Student: The target is a redoxin from Bacteroidota, with this sequence: MIKNVRSIFILLLATSVFSVSYRGKDSHIEGISIGDIAPSFTLQENGQEVNLKELQGKMVLLSFWAGYDATSRLRNATVCHAVRNRANRIKIVSVSFDDYQSVFEEIIKTDRISSEENCYVDRFDRTSELYKAYQLERGFRNYLLNERGEIMAKDVTPAQLQAYLN

The starting minibinder has this sequence: SEKEKKIKGMNRYLEKMIRSHVKMISKILEGMLSAGLSDEEYEETLDEIDEFNKQYEKDTKRFKKAMEKEIQ

The predicted pose of the binder on its target:
């Protein structure tokens, strides 16, 4: 399926407008700032490990949340639904930090967050390297990664995400 | 041990508290996911949910404090 021209145009505008000022930045450095390569980690998919780096080649919506943090749960559900029929354009990585597996399972079922071809859903604990690398003690948030795994936006809304894809 | 039984009871109740919270938020989300919301309605819903979340946090902190006294 052909990528949305509007989303490509927005992406190209962002890079062209500030490309000179950003060309000196070392984009292979891992970090959580705009332009950094998002810190990598490994997810489980049907008993197989999938590293975040393996998802390069498409945009990635990386969303961190927990049921005990209802606002982050709402944001996760709404951004995931905003792109659910866009599997050819974007992959979804949705990571919960809920303390109870049963609660996590109930939420992903209720919110209809599927572990389908373009959607990766997993649960980590708050002592994980992932939690530390993304500094999630400061709060849950989402990241939009470009096809090279670089952070191009933080805290995108459903409307903003659809604009990137249109 | 008696301490272990009390800790298990506390954890069971905490799980019930989060499940009740999750069910309440699920009702709000069902409405949102079924309807298209303007940016303003989206932000208003976030504010409403944040109030429920703050109340949940207050209730769980109070419960944990009470149980810590009882376990000591």
């Amino acid at each position: 399926m052909i990528k949305n021209v509007r989303s490509i145009f927005i992406l190209l505008l962002a890079t062209s407008v500030f490309s000179v000022s950003y060309r000196g930045k070392d984009s292979h450095i891992e970090g959580i700032s705009i332009g950094d390569i998002a810190p990598s980690f490994t997810l489980q998919e049907n008993g197989q490990e999938v590293n975040l780096k393996e998802l390069q080649g498409k945009m990635v919506l990386l969303s961190f949340w927990a049921g005990y943090d209802a606002t982050s749960r709402l944001r996760n559900a709404t951004v995931c639904h905003a792109v659910r029929n866009r599997a050819n354009r974007i992959k979804i990585v949705s990571v919960s930090f809920d303390d109870y597996q049963s609660v996590f399972e109930e939420i992903i079922k209720t919110d209809r967050i599927s572990s389908e071809e373009n959607c990766y859903v997993d649960r980590f604990d708050r002592t994980s390297e992932l939690y530390k690398a993304y500094q999630l003690e400061r709060g849950f948030r989402n990241y939009l990664l470009n096809e090279r795994g670089e952070i191009m936006a933080k805290d995108v809304t459903p409307a903003q995400l659809q604009a990137y894809l249109n | 041990s008696e301490k272990e039984k009390k800790i298990k009871g506390m954890n069971r109740y905490l799980e019930k508290m989060i499940r009740s919270h999750v069910k309440m938020i699920s009702k709000i989300l069902e409405g949102m996911l079924s309807a298209g919301l303007s940016d303003e309605e989206y932000e208003e819903t976030l504010d409403e949910i944040d109030e429920f979340n703050k109340q949940y946090e207050k209730d769980t902190k109070r419960f944990k404090k009470a149980m810590e006294k009882e376990i000591q």

Tutor: All the structures and effects we discuss are a model's predictions, plausible but untested by experiment.

Student: What happens with aspartate in place of the binder's Glu15 and asparagine in place of Ile18, both in the first helix?

Tutor: Glu15 rests on the target's Tyr100 and hydrogen-bonds to Ser102, while Ile18 lies against Tyr68, Tyr100 and Val103. Predicted binding is much weaker. Both new residues keep only Tyr100. Aspartate may be too short to reach Ser102, and asparagine too small and polar for the hydrophobic patch, but their effects cannot be separated.

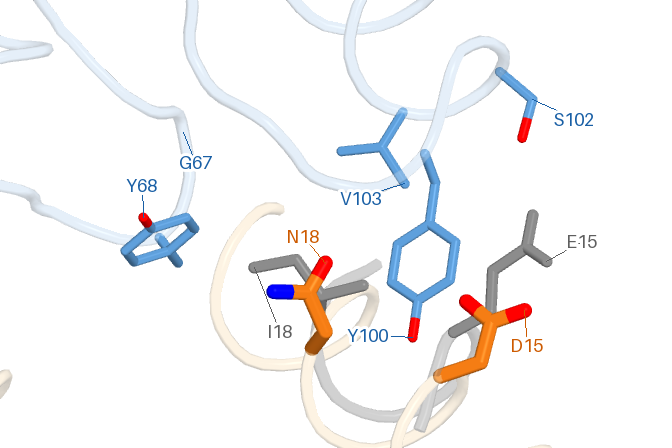
Asp15 and Asn18 near the target's Tyr68, Tyr100, Ser102 and Val103, with old side chains gray, new ones orange and target residues blue. Dashes in these pictures mark polar contacts in a single prediction; some don't hold up in repeat predictions, and the text doesn't count them.

Student: What about glutamine in place of Leu29, further along that helix?

Tutor: Leu29 sits against the target's Arg73, Leu74 and Ala77. Predicted affinity decreases sharply. The binder shifts, and Gln29 only grazes Ala70 and Arg73. A polar amide is probably a poor partner for the nonpolar Leu74 and Ala77.

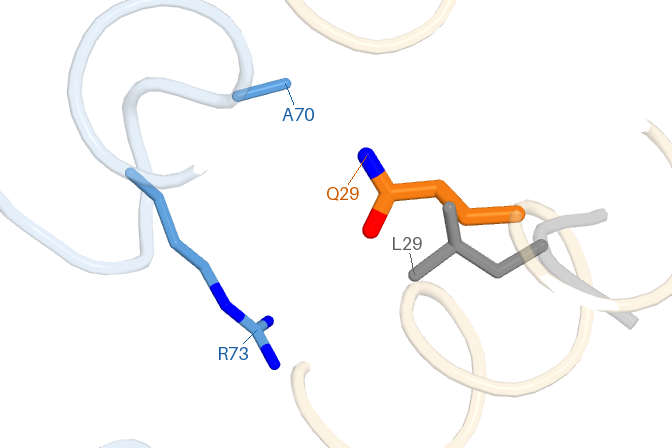
Gln29 with the target's Ala70 and Arg73, the old binder overlaid on the new pose.

Student: And tyrosine in place of Val22?

Tutor: Val22 nestles against the target's Gly67 and Ile107, and its backbone hydrogen-bonds to Arg73. This mutation is predicted to weaken binding greatly. The binder cannot be placed reliably, so its new contacts are unknown. The ring may simply be too large for the space.

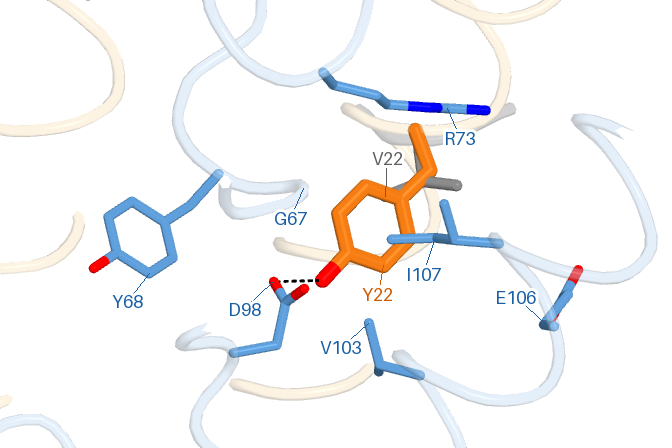
Tyr22 with target residues including Gly67, Arg73 and Ile107.

Student: Suppose we put tyrosine in place of Leu33.

Tutor: Leu33, late in the first helix, leans on the target's His81. Predicted binding is greatly reduced. Tyr33 leaves His81 and only brushes Leu74 and Thr78, while the binder's Tyr42 loses the target's Thr78 and Pro158. The bulkier ring seems to disturb the packing around it.

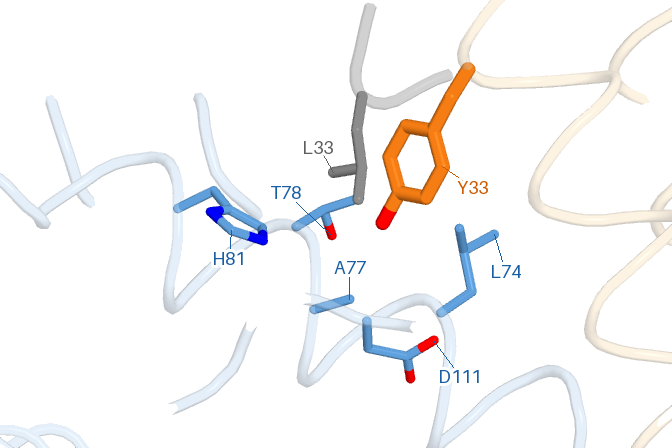
Tyr33 with the target's Leu74, Thr78 and His81.

Student: In the second helix, what does isoleucine in place of Asn53 do?

Tutor: Asn53 touches the target's Asp69 and Ala70 and hydrogen-bonds to the backbone of Ala70. The mutant is far inferior by the score. Ile53 makes no lasting contact, the pose moves, and the binder's Glu15 loses the target's Tyr100 and Ser102. Isoleucine's side chain cannot hydrogen-bond, so an anchor that positions the binder is probably gone.

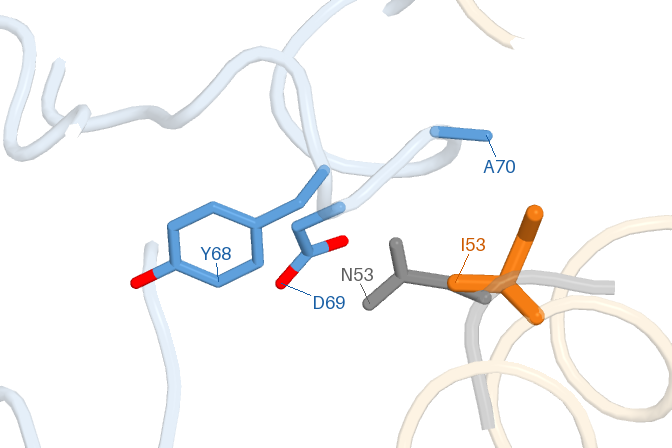
Ile53 with the target's Tyr68, Asp69 and Ala70, the old binder overlaid on the new pose.

Student: How does leucine in place of Arg19 fare?

Tutor: Arg19, in the first helix, hydrogen-bonds to the target's Ser102 and forms a salt bridge with Glu106. Predicted binding is stronger, and this becomes the best design so far. Leu19 lies against Val103 and Glu106, and the binder's Lys23 also meets Glu106. Exposed salt bridges compete with water, so covering nonpolar Val103 may be worth more.

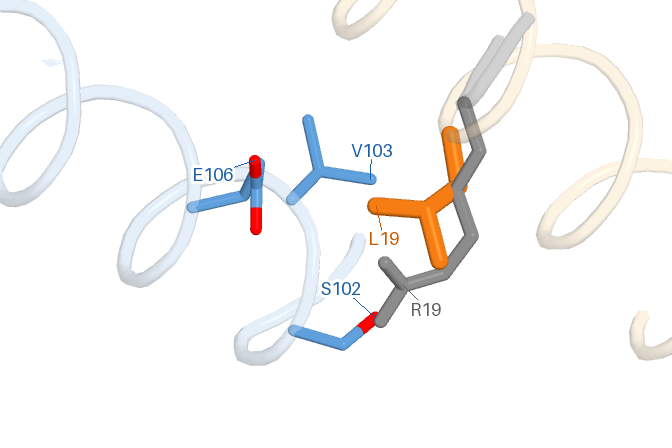
Leu19 with the target's Ser102, Val103 and Glu106.

Student: Keeping Leu19, what about phenylalanine in place of Leu14 and alanine in place of Val22?

Tutor: Leu14 only skims the target's Tyr100. Val22 still touches Gly67 and Ile107, with its backbone bonded to Arg73. Predicted affinity decreases steeply. Phe14 settles against Tyr100, and Ala22 keeps Arg73 and Ile107 but loses Gly67. Alanine may underfill the space, though phenylalanine could also be responsible.

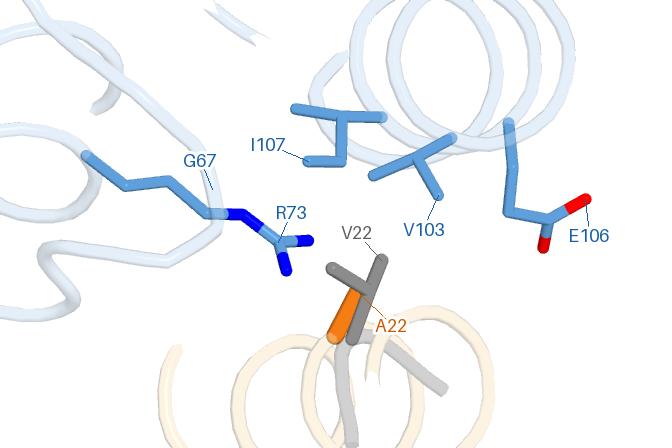
Ala22 with the target's Gly67, Arg73 and Ile107.

Student: And phenylalanine in place of Leu14 together with arginine in place of His21?

Tutor: Leu14 has its light contact with the target's Tyr100, and His21 grazes Gly67 and Ala70. Predicted binding is much weaker. Phe14 rests on Tyr100, and Arg21 finds no stable partner. In both Phe14 mutants the binder's Ile18 loses the target's Tyr68, so the ring may disturb that packing, but it is never tested alone.

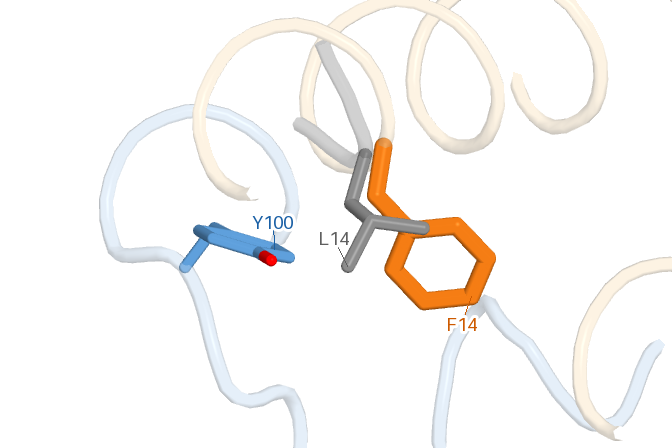
Phe14 with the target's Tyr100.

Student: What follows from alanine in place of Leu29 and arginine in place of Leu46?

Tutor: Leu29 touches the target's Arg73 and Leu74, while Leu46, from the second helix, touches Thr71 and Leu74. The pair is predicted to weaken binding considerably. Ala29 retains only Leu74, and Arg46 hardly reaches Thr71. Together they probably strip too much hydrophobic cover from Leu74.

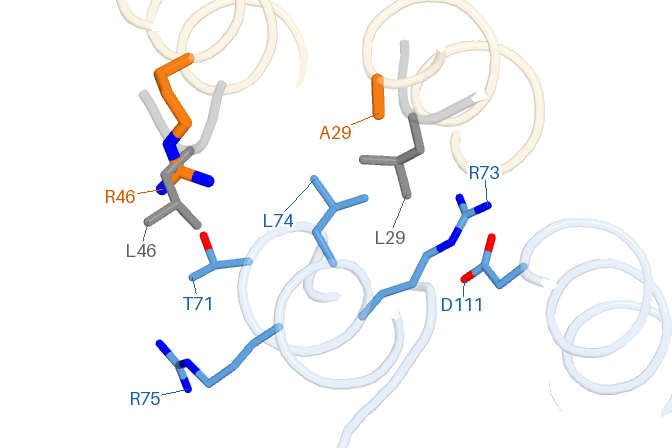
Ala29 and Arg46 with the target's Thr71, Arg73, Leu74 and Arg75.

Student: How about histidine in place of Tyr56?

Tutor: Tyr56, in the second helix, lies against the target's Tyr68. Predicted binding is reduced. His56 scarcely meets Tyr68, and the binder's Leu46, Ile49 and Asp50 lose the target's Thr71. A smaller, more polar ring may support this helix less well.

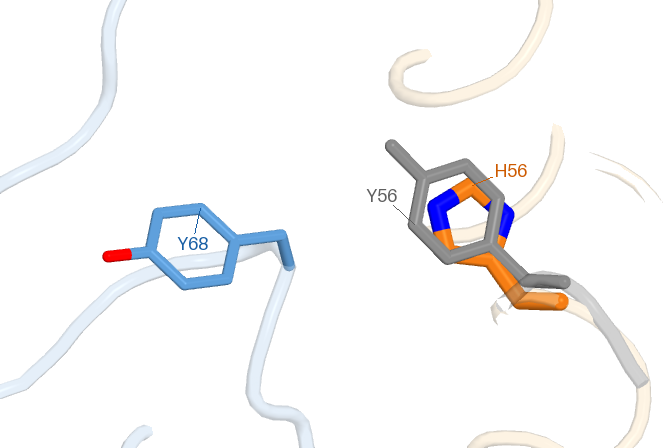
His56 with the target's Tyr68.

Student: What about leucine in place of His21 and glutamate in place of Asp39?

Tutor: His21 only brushes the target's Gly67 and Ala70, and Asp39, at the start of the second helix, has no regular partner. Predicted affinity increases, making this the best design so far. Leu21 packs against Tyr68, and Glu39 touches and hydrogen-bonds to Thr157. Leucine plausibly suits the aromatic ring, and glutamate reaches further than aspartate, but neither can be credited alone.

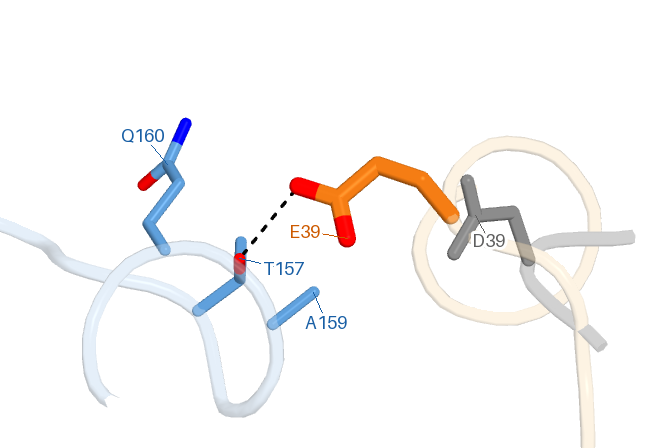
Glu39 with the target's Thr157, Ala159 and Gln160.

Student: With Leu19, Leu21 and Glu39 carried forward, what do glutamine in place of Ile18 and leucine in place of Glu57 do?

Tutor: Ile18 now touches the target's Tyr68 and Val103, while Glu57, in the second helix, makes no consistent contact. Predicted binding is essentially unchanged. Gln18 meets Tyr68 and Tyr100, and Leu57 reaches Tyr68, but the binder's Glu39 loses the target's Thr157. Gains and losses may cancel.

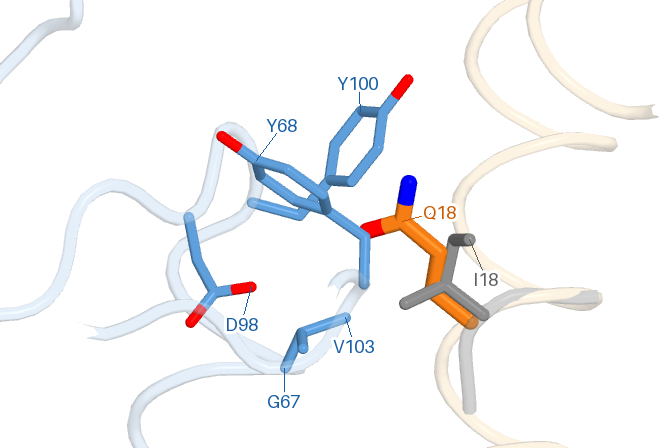
Gln18 with the target's Tyr68, Tyr100 and Val103.

Student: And glutamine in place of Ile18 by itself?

Tutor: Again the starting point is Ile18 against the target's Tyr68 and Val103. The mutant is about level by the score. Gln18 keeps Tyr68 and trades Val103 for Tyr100. Its length may let it lie along the rings in a way the earlier asparagine cannot, although that mutant also differs at other positions.

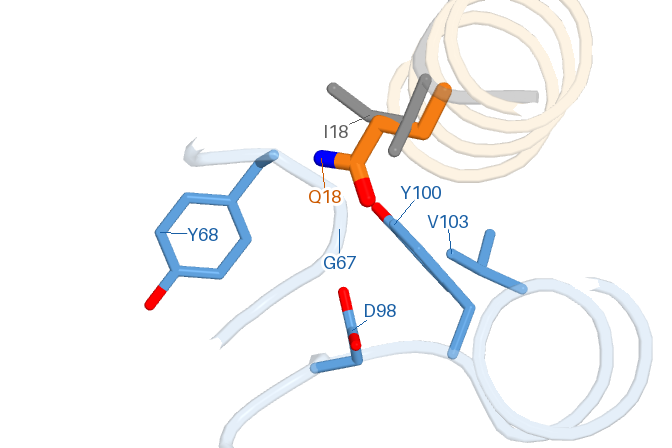
Gln18, as a single mutation, with the target's Tyr68, Tyr100 and Val103.

Student: What if glutamine in place of Ile18 comes with glutamate in place of Asp50?

Tutor: Ile18 has those same partners, and Asp50, in the second helix, just grazes the target's Thr71. Predicted affinity stays about the same. Gln18 touches Tyr68, Tyr100 and Val103. Glu50 hydrogen-bonds to Thr71 but comes close to the target's Asp69, so repulsion between negative charges may offset the bond.

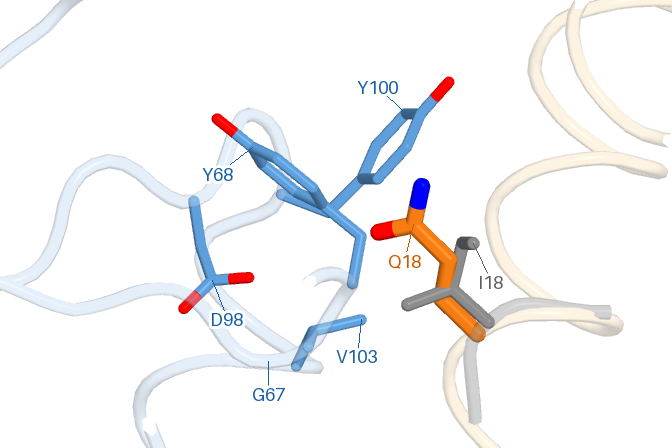
Gln18, from the mutant that also carries Glu50, with the target's Tyr68, Tyr100 and Val103.

Student: What does valine in place of Ile49 do?

Tutor: Ile49, midway along the second helix, sits on the target's Ala70, Thr71 and Leu74. Predicted binding is practically unchanged. Val49 keeps all those partners, so a slightly smaller branched hydrophobic residue seems sufficient.

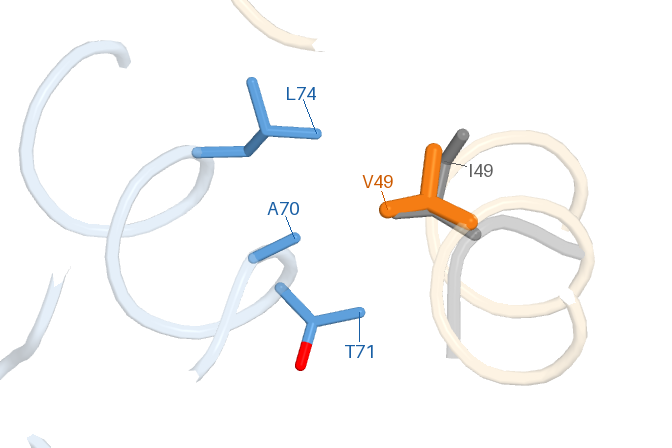
Val49 with the target's Ala70, Thr71 and Leu74.

Student: How about threonine in place of Val22 and lysine in place of Leu29?

Tutor: Val22 touches the target's Ile107 and bonds to Arg73 through its backbone, while Leu29 now meets Leu74, Ala77 and Asp111. Predicted binding is weaker. The binder takes a different pose, and neither new residue holds a contact. A hydroxyl and a charge at these largely nonpolar sites probably disfavor the original fit, though their shares are unknown.

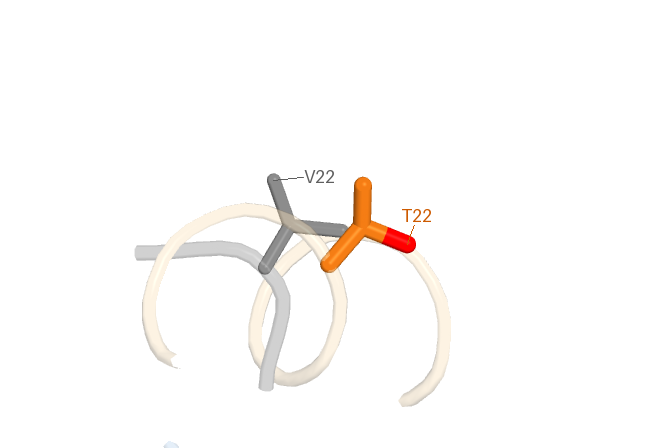
Thr22, with the old binder overlaid on the new pose and no target residue near enough to draw.

Student: And phenylalanine in place of Tyr56?

Tutor: In the best design so far, Tyr56 no longer has a persistent contact with the target. Predicted affinity hardly moves. Phe56 lightly touches the target's Tyr68. The hydroxyl appears dispensable here, and the histidine result in an earlier design may reflect that ring's size or polarity.

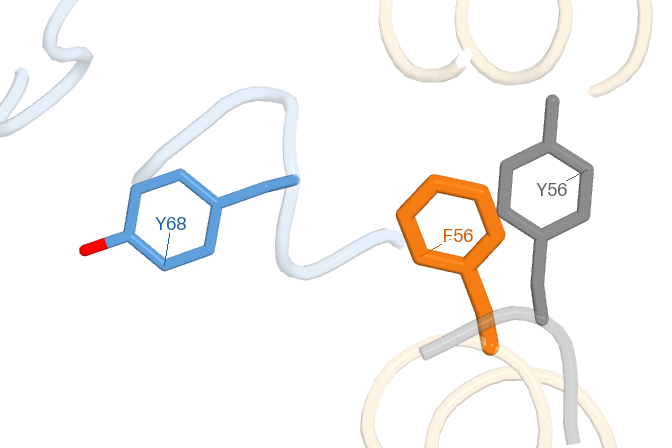
Phe56 with the target's Tyr68.

Student: What about combining valine in place of Ile49 with phenylalanine in place of Tyr56?

Tutor: Ile49 covers the target's Ala70, Thr71 and Leu74, and Tyr56 has no firm partner. Predicted binding is again about unchanged. Val49 keeps Ala70 and Leu74 but loses Thr71, and Phe56 skims Tyr68. These conservative mutations seem as tolerable together as apart.

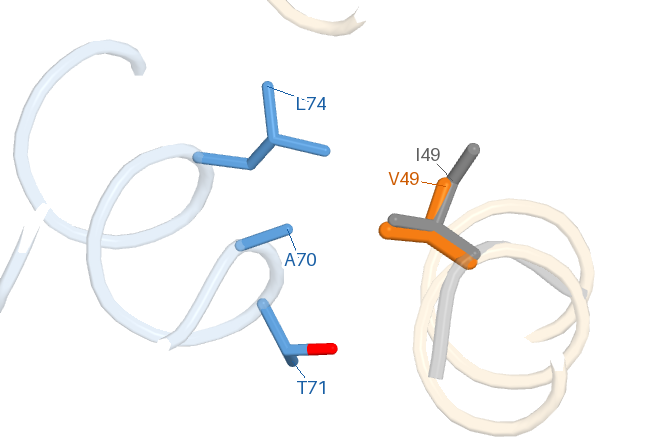
Val49, from the mutant that also carries Phe56, with the target's Ala70, Thr71 and Leu74.

Student: Which design comes out best overall?

Tutor: The one with leucine in place of Arg19, leucine in place of His21 and glutamate in place of Asp39. Its predicted binding is much stronger than the starting design's, and its interface is modelled with confidence. Its sequence is: SEKEKKIKGMNRYLEKMILSLVKMISKILEGMLSAGLSEEEYEETLDEIDEFNKQYEKDTKRFKKAMEKEIQ

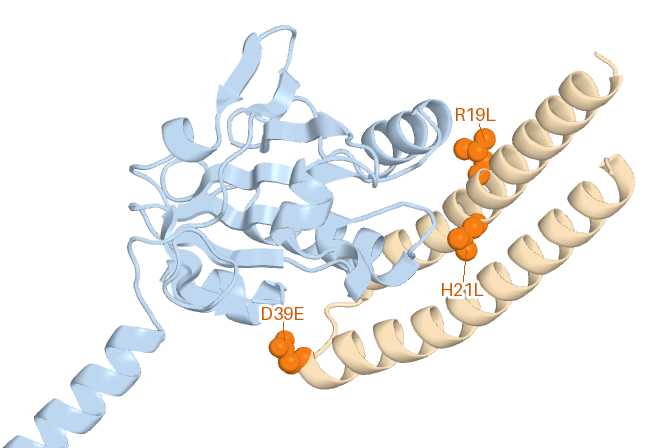
The final complex, with the target pale blue, the binder pale orange and side chains that differ from the start as orange spheres.

Student: So what does this target want from a binder?

Tutor: The predictions favor aliphatic side chains along the target helix running from Ala70 to His81. The binder's Ile25, Leu29, Met32, Leu46 and Ile49 gather around the target's Leu74, with valine also acceptable at 49, and Leu33 meets Thr78 and His81. Nearby, they favor a compact valine at binder position 22 against the target's Ile107, and leucine at 19 against Val103. Position 18 takes isoleucine or glutamine, and 56 takes tyrosine or phenylalanine.

The favored polar residues have definite partners. The binder's Asn53 bonds to the target's backbone at Tyr68 and Ala70, and the best design also keeps Glu15 bonded to the target's Ser102 and Ser26 to Arg73. Leu21 on the target's Tyr68 and Glu39 on Thr157 are favored as a pair.

In the binder, the predictions argue against tyrosine at 22 or 33, glutamine at 29, isoleucine at 53 and histidine at 56. With less certainty, because the mutations come in pairs, they also disfavor phenylalanine at 14, shortening 15 and 18 together, and small, polar or charged replacements at 22, 29 and 46.